# Reading a nanobody interface, edit by edit

The target is the DUF3127 domain-containing protein from Chryseobacterium sp.

Target sequence: MEIYGTIIRRTEVEQKTENFRVQKFILDASYRDNTSGQMYENTLEFQVSGNSIEKLAAISDNSRVKVFFSPQGKEVEKKDGSGKFIAQNLNAWKFELLIQNQNGTQQSTGNNQSTTGSVYQK

Starting nanobody, the first incumbent: QVQLVESGGGSVQAGGSLRLSCAASGNGVSELSRGWFRQAPGKEREGVAALSYLKGKTYYADSVKGRFTVSLDNAKNTVYLQMNSLKPEDTALYYCAAGWVSIHSDPLVPKNWQYWGQGTQVTVSA

This is the structural model for those sequences.
Amino acid sequence: MEIYGTIIRRTEVEQKTENFRVQKFILDASYRDNTSGQMYENTLEFQVSGNSIEKLAAISDNSRVKVFFSPQGKEVEKKDGSGKFIAQNLNAWKFELLIQNQNGTQQSTGNNQSTTGSVYQK
Amino acid sequence: QVQLVESGGGSVQAGGSLRLSCAASGNGVSELSRGWFRQAPGKEREGVAALSYLKGKTYYADSVKGRFTVSLDNAKNTVYLQMNSLKPEDTALYYCAAGWVSIHSDPLVPKNWQYWGQGTQVTVSA
Repeated sequence: MEIYGTIIRRTEVEQKTENFRVQKFILDASYRDNTSGQMYENTLEFQVSGNSIEKLAAISDNSRVKVFFSPQGKEVEKKDGSGKFIAQNLNAWKFELLIQNQNGTQQSTGNNQSTTGSVYQK
Repeated sequence: QVQLVESGGGSVQAGGSLRLSCAASGNGVSELSRGWFRQAPGKEREGVAALSYLKGKTYYADSVKGRFTVSLDNAKNTVYLQMNSLKPEDTALYYCAAGWVSIHSDPLVPKNWQYWGQGTQVTVSA
């Protein structure tokens, strides 16, 4: 599955077990319907693990991306024995960078330097 | 991929007016938020005015409300800052910006913007 959005924050990498690391990030997938002008909020939490943690590390916060992910869920018994709940995650495994934030090292961001082209007198 | 070219800076006496222009070019620029920022010597860059694409709203710093107006000509991909009743404290290098600004981000905060112009100087004498 694929979705466009802006990465607005991320957690630290957590070592869950000896061989399993996880990290979470928040994607703002809000969009505007250009016909109606209506804005639709869509704020999602994603999970990365394994090599996907390194893929996310190459992308700055406030960058716009296409996220490739799989929903994953399982039924889990509550610790107090009172029943079951669905443990559900959006597992991201690939990113396409659309707009690099200026904190990144990538090219193609328009003119980020502001030391030239100033005109004092008009 | 997005380029921004500012114009309209200059010197003016207090109480005067200036209009800044920022022409944008590049793929997808019509779906970006547009904004104006300024930096005075020895100070950090600060937000002045913004047009949020997602929210369809304008935002102004408290220090410029009622004096400055941001507007967009979609046909020309050009954003304007009309500055009226100028004060000496408005003296700064003015930057135009464009970007995809999250609905959870303050549009007057520079770190939330991806594309920047080179700046145009505005000087207001007493």

Every structure here is a model and every binding effect a prediction scored from such models, not a measurement. Residues are numbered straight along each chain.

## The CDR3 loop

Q: In the incumbent, binder S102 H-bonds to target D28 and packs against it, while binder N112 only grazes target N62. What do the edits S102->Y and N112->T do to the binder's predicted affinity for the target?

A: They lower it, by a large margin, and the incumbent stays. The model finds no reliable placement for this candidate, so there are no new contacts to read. Tyrosine is far bulkier than serine and may not fit against D28, but the two edits can't be separated.

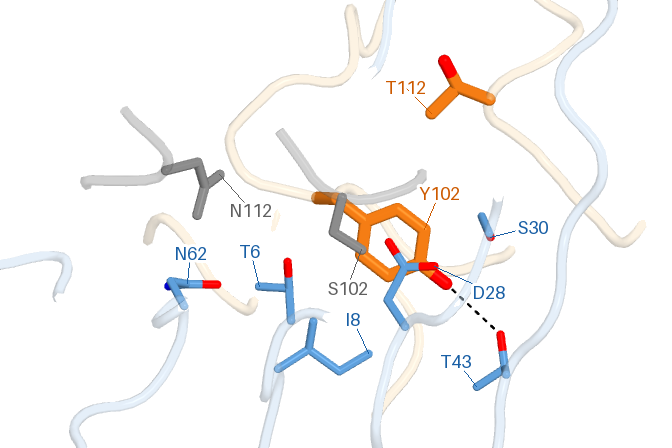
S102->Y and N112->T, with target residues T6, I8, D28, S30, T43 and N62; old side chains gray, new ones orange, target blue. The close-ups each come from a single predicted structure, whose polar contacts are dashed; some don't hold up in repeat predictions, and the text doesn't count them.

Q: Binder I103 makes a backbone H-bond to D28 and packs on S30, M39 and E41. Binder Q114 H-bonds through its side chain to the backbone of N62 and packs on I99 and N101. Does the I103->R, Q114->D variant hold on to the target more tightly?

A: Seemingly not; its predicted grip loosens greatly, and the incumbent stays. The modelled interface is too uncertain to interpret. One edit puts a charge where a greasy side chain sat, and the other shortens a side chain and makes it negative; either could hurt.

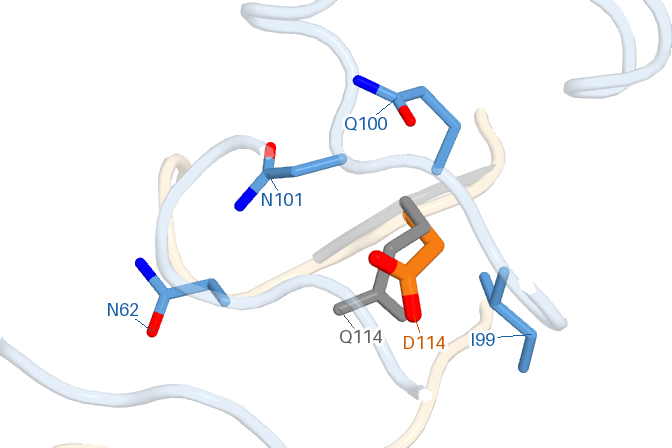
Q114->D laid onto the earlier design's pose, with target residues N62, I99, Q100 and N101.

## CDR2 alongside CDR3

Q: Binder Y53 makes a backbone H-bond to R32, packs on R32 and H-bonds to N34. Binder I103 is as described above. Imagine a version of this binder that differs from the incumbent only by Y53->H and I103->V. How would its predicted affinity compare?

A: Lower than the reference, and the incumbent stays. H53 keeps only the backbone H-bond to R32. V103 keeps its backbone H-bond to D28 and its packing on S30 and M39, but loses E41. The pose shifts too, costing E31 its H-bond to N34. Both new side chains are smaller, which probably thins the packing.

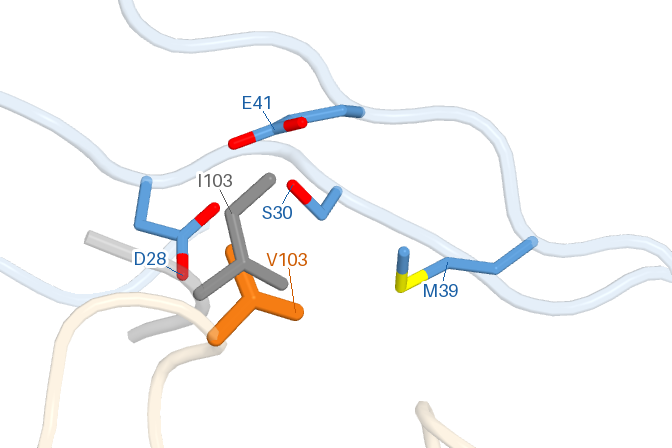
I103->V, with target residues D28, S30, M39 and E41.

Q: Binder H104 packs on I8, D28 and T43 and H-bonds to T43; binder W113 just brushes N101. What do H104->Y and W113->L do to predicted binding?

A: They strengthen it, and this candidate becomes the incumbent. Y104 repeats every contact H104 made, and L113 has no steady contact. Elsewhere the shifted pose even loses some, including the S102 H-bond to D28. The contacts don't explain the gain, and neither edit can claim it alone.

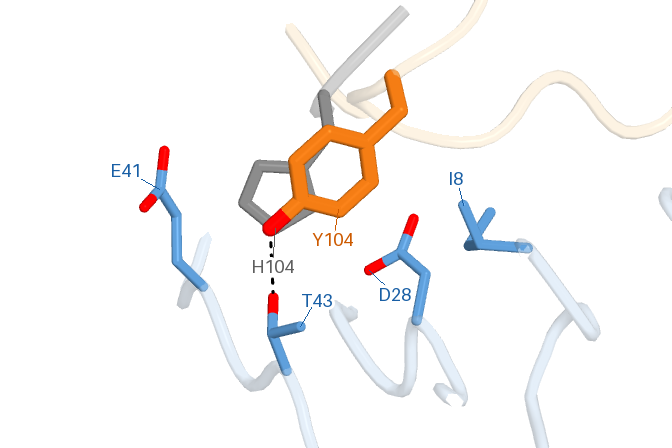
H104->Y, with target residues I8, D28, E41 and T43.

Q: In the new incumbent, binder L54 packs on S30, Y31 and M39, and binder Y115 lightly touches I99. What's the predicted binding outcome of L54->Y with Y115->W?

A: A reduction, and a large one; the incumbent stays. No dependable pose emerges. Both replacements are bigger, so crowding is a fair guess, though which edit matters more is unknown.

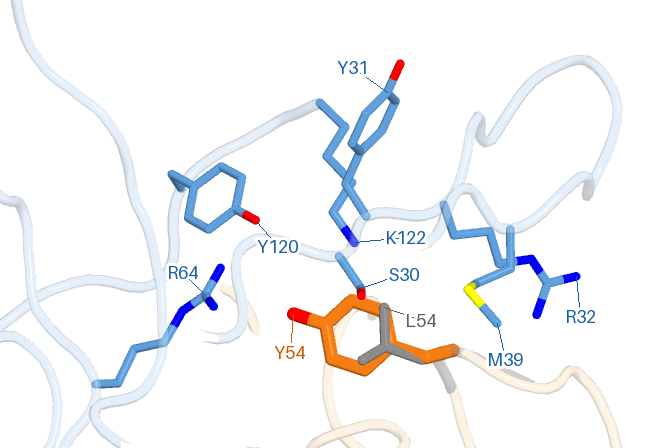
L54->Y laid onto the earlier design's pose, with target residues S30, Y31, R32, M39, R64, Y120 and K122.

Q: Binder S105 makes only slight contact with N62. What does S105->R do to the binder's predicted affinity for the target?

A: Raises it, and the candidate becomes the incumbent. R105 H-bonds through its side chain to the backbone of I8 and to N62, and packs on both residues. S102 also regains its H-bond to D28. As the only edit here, it gets the credit: a long, polar side chain likely reaches partners that serine can't.

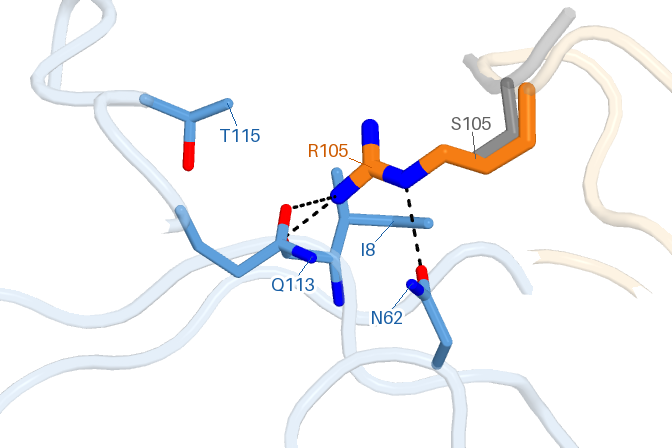
S105->R, with target residues I8, N62, Q113 and T115.

Q: Binder L54 now packs on S30 and Y31, and Y115 packs on I99. Does the L54->S, Y115->L variant hold on to the target more tightly?

A: Seemingly not; its predicted grip loosens greatly, and the incumbent stays. The model can't place the candidate with any confidence. Serine is small and polar where leucine offered a greasy surface, and Y115 loses its ring, so both edits may contribute.

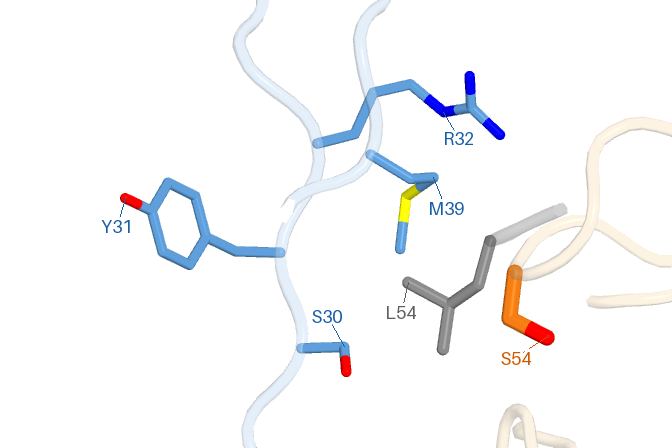
L54->S, with target residues S30, Y31, R32 and M39.

Q: This time L54->S comes with Y104->E. Binder Y104 packs on I8, D28 and T43 and H-bonds to E41 and T43. Imagine a version of this binder that differs from the incumbent only by these two edits. How would its predicted affinity compare?

A: Far lower than the reference, so the incumbent stays. Again there is no trustworthy pose. E104 would bring a negative charge close to the target's own acids, D28 and E41, and repulsion is a likely part of the problem; the L54 edit may add to it.

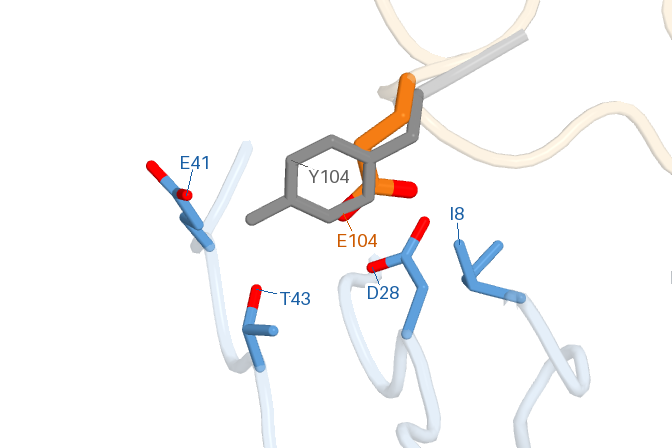
Y104->E laid onto the earlier design's pose, with target residues I8, D28, E41 and T43.

## CDR3 near N62 and N101

Q: Binder R105 holds the I8 backbone and N62 as described above, and binder K111 skims N101. What do R105->P and K111->W do to predicted binding?

A: They weaken it severely, and the incumbent stays. The candidate's placement is unreliable. Proline can't replace arginine's H-bonds, which is a plausible cause, but K111->W may share the blame.

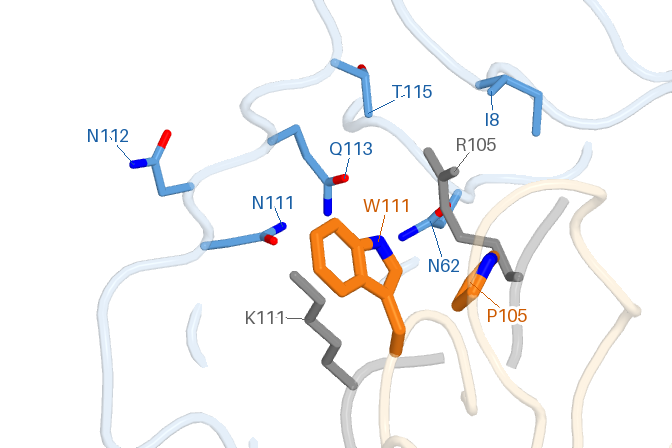
K111->W and R105->P laid onto the earlier design's pose, with target residues I8, N62, N111, N112, Q113 and T115.

## CDR1 at N34

Q: Binder E31 H-bonds to target N34. What's the predicted binding outcome of E31->W?

A: A reduction, again large; the incumbent stays. This single edit is enough to leave the model without a settled pose. Tryptophan is bulky and lacks glutamate's charged, H-bonding group, so the link to N34 is probably lost.

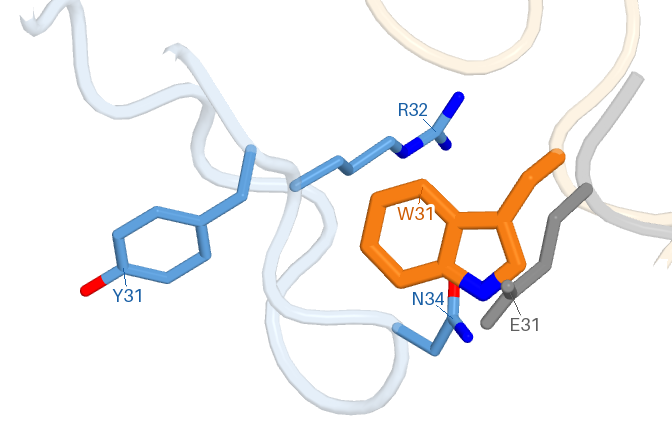
E31->W laid onto the earlier design's pose, with target residues Y31, R32 and N34.

## Along CDR3, from K111 to W100

Q: Binder K111 still only skims N101. What does K111->R do to the binder's predicted affinity for the target?

A: Nothing meaningful; affinity holds steady, and the incumbent stays. R111 lightly touches N101, N103 and Q121, and in the shifted pose L54 also packs on M39. The positive charge is kept and the new touches are slight, which fits a flat result.

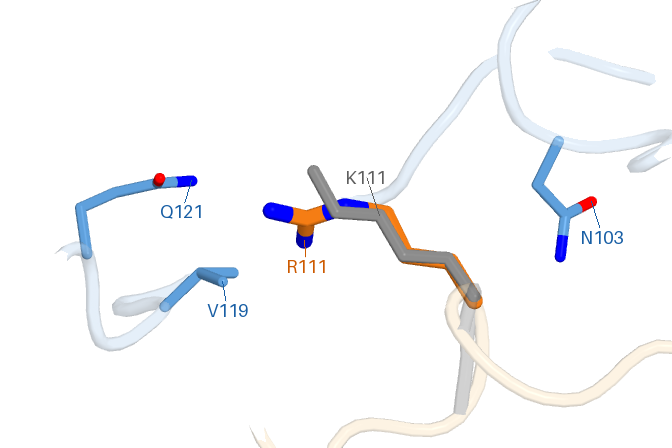
K111->R, with the old binder laid onto the new pose and target residues N103, V119 and Q121.

Q: Binder N112 grazes N62. Does the N112->D variant hold on to the target more tightly?

A: Seemingly not; its predicted grip loosens, and the incumbent stays. D112 grazes N62 just as before, but R105 loses both its H-bonds and its packing on I8. Perhaps the new negative charge disturbs the positive R105, which meets the same target residue.

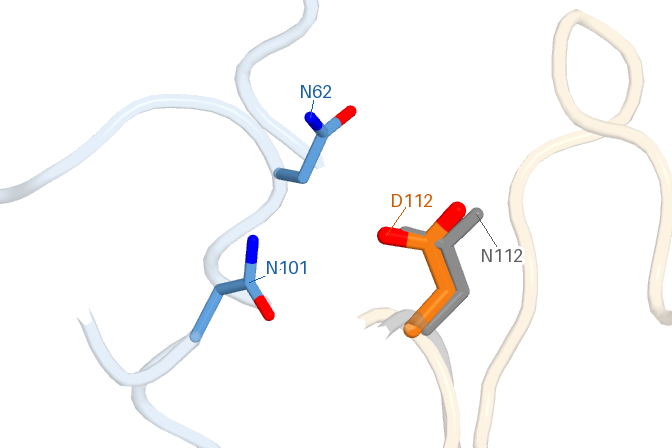
N112->D, with the old binder laid onto the new pose and target residues N62 and N101.

Q: Binder W100 H-bonds to T6 and packs on R64. Imagine a version of this binder that differs from the incumbent only by W100->R. How would its predicted affinity compare?

A: Much lower than the reference; the incumbent stays. The modelled pose falls apart. Arginine gives up the broad aromatic surface and sets a positive charge near the target's R64, so repulsion is likely.

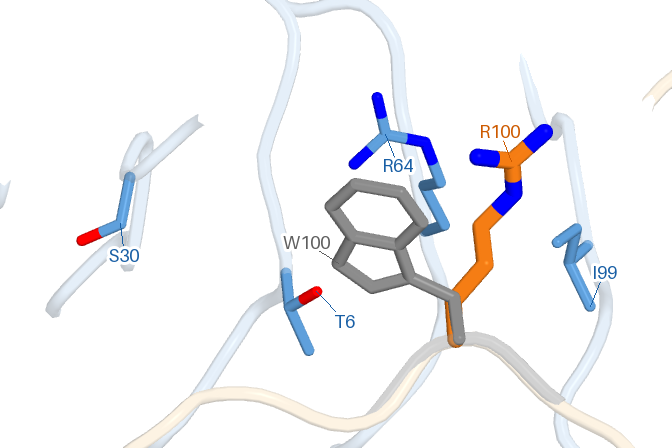
W100->R laid onto the earlier design's pose, with target residues T6, S30, R64 and I99.

## CDR2 and CDR1 around R32 and N34

Q: Binder Y53 still engages R32 and N34, and L54 packs on S30 and Y31. What do Y53->E and L54->F do to predicted binding?

A: They weaken it sharply, and the incumbent stays. No firm pose is available. Glutamate's charge might be expected to suit R32, so charge alone doesn't account for this; losing the tyrosine ring may matter, as may the bulkier F54.

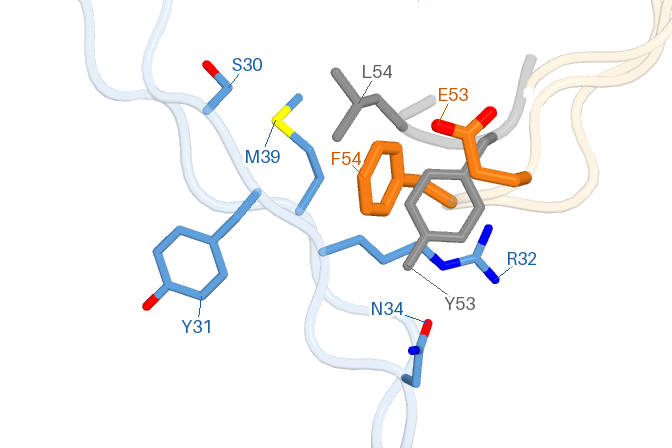
L54->F and Y53->E laid onto the earlier design's pose, with target residues S30, Y31, R32, N34 and M39.

Q: Binder E31 H-bonds to N34, while binder P107 has no steady contact with the target. What's the predicted binding outcome of E31->D with P107->A?

A: A large reduction; the incumbent stays. The model offers no pose worth reading. Aspartate keeps the charge but is shorter, so it may not reach N34. The P107 edit could also contribute.

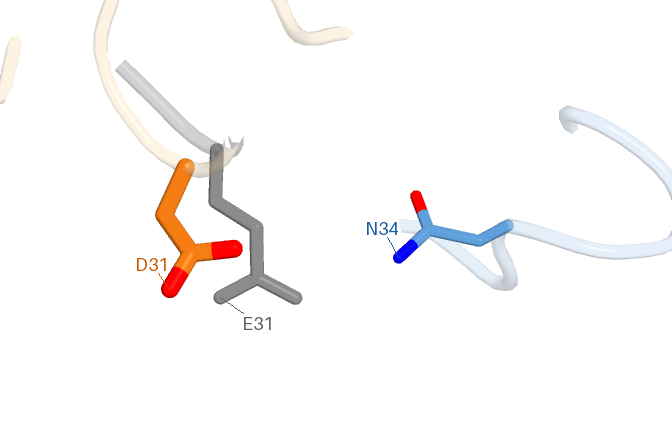
E31->D laid onto the earlier design's pose, with target residue N34.

## CDR3 at D28 and N62, with CDR2

Q: Binder S102 packs on T6 and D28 and H-bonds to D28. What does S102->A do to the binder's predicted affinity for the target?

A: Lowers it, by a large margin, and the incumbent stays. A102 still packs on T6 and D28, but the H-bond is gone, as expected without the hydroxyl. The pose shifts: Y104 gains packing on E41 but loses it on I8 and D28, and I103 loses E41.

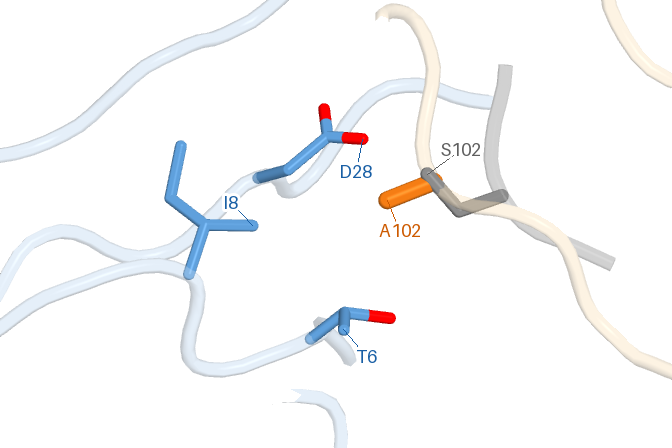
S102->A, with target residues T6, I8 and D28.

Q: Binder S52 has no steady contact with the target, and N112 grazes N62. Does the S52->K, N112->Y variant hold on to the target more tightly?

A: Seemingly yes, by prediction, and it becomes the incumbent. K52 still makes no steady contact, while Y112 packs on N62. L54 gains packing on M39, Q114 gains it on N101, and K111 forms a backbone H-bond to N101. R105 loses its packing on I8 and N62. Tyrosine's larger surface probably helps, but S52->K can't be ruled out.

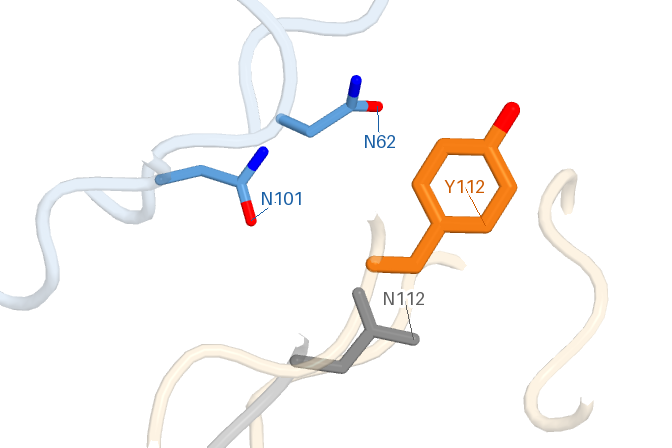
N112->Y, with target residues N62 and N101.

## The whole interface

The last incumbent is the best design overall, predicted to bind far better than the start. It carries S52->K, H104->Y, S105->R, N112->Y and W113->L: QVQLVESGGGSVQAGGSLRLSCAASGNGVSELSRGWFRQAPGKEREGVAALKYLKGKTYYADSVKGRFTVSLDNAKNTVYLQMNSLKPEDTALYYCAAGWVSIYRDPLVPKYLQYWGQGTQVTVSA

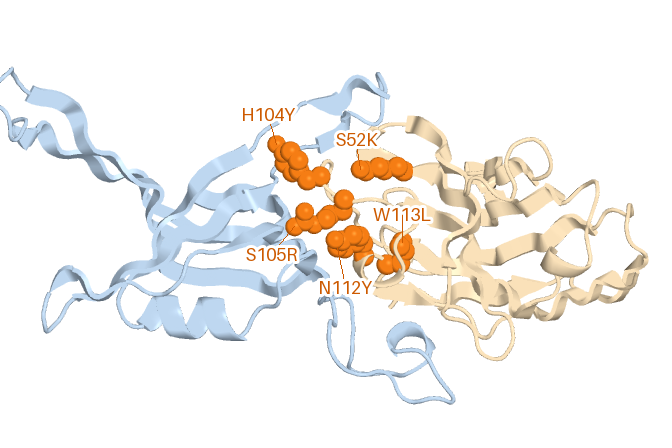
The whole final complex, target pale blue and binder pale orange, with the side chains that differ from the start as orange spheres.

## What this target wants from a binder

The predictions favor a small, H-bonding serine at 102, against D28: alanine fails there alone, and tyrosine fails alongside another edit. They favor tryptophan over arginine at 100, beside T6 and R64, and glutamate at 31 for N34. Arginine at 105 is the clearest gain, tying CDR3 to I8 and N62.

Other lessons are less certain because edits came together. Leucine at 54 looks well suited to Y31 and M39, since tyrosine, serine and phenylalanine all accompany large losses. Tyrosine at 53 seems to suit R32 and N34, and isoleucine at 103 the stretch from D28 to E41. Tyrosine at 104 and 112 appears in improved designs, each with a partner edit. Q114 and Y115, near I99, are best left alone until tested singly. Position 111 tolerates lysine or arginine.

What to avoid is extra negative charge in CDR3, near D28 and E41 or beside R105, and positive charge facing R64.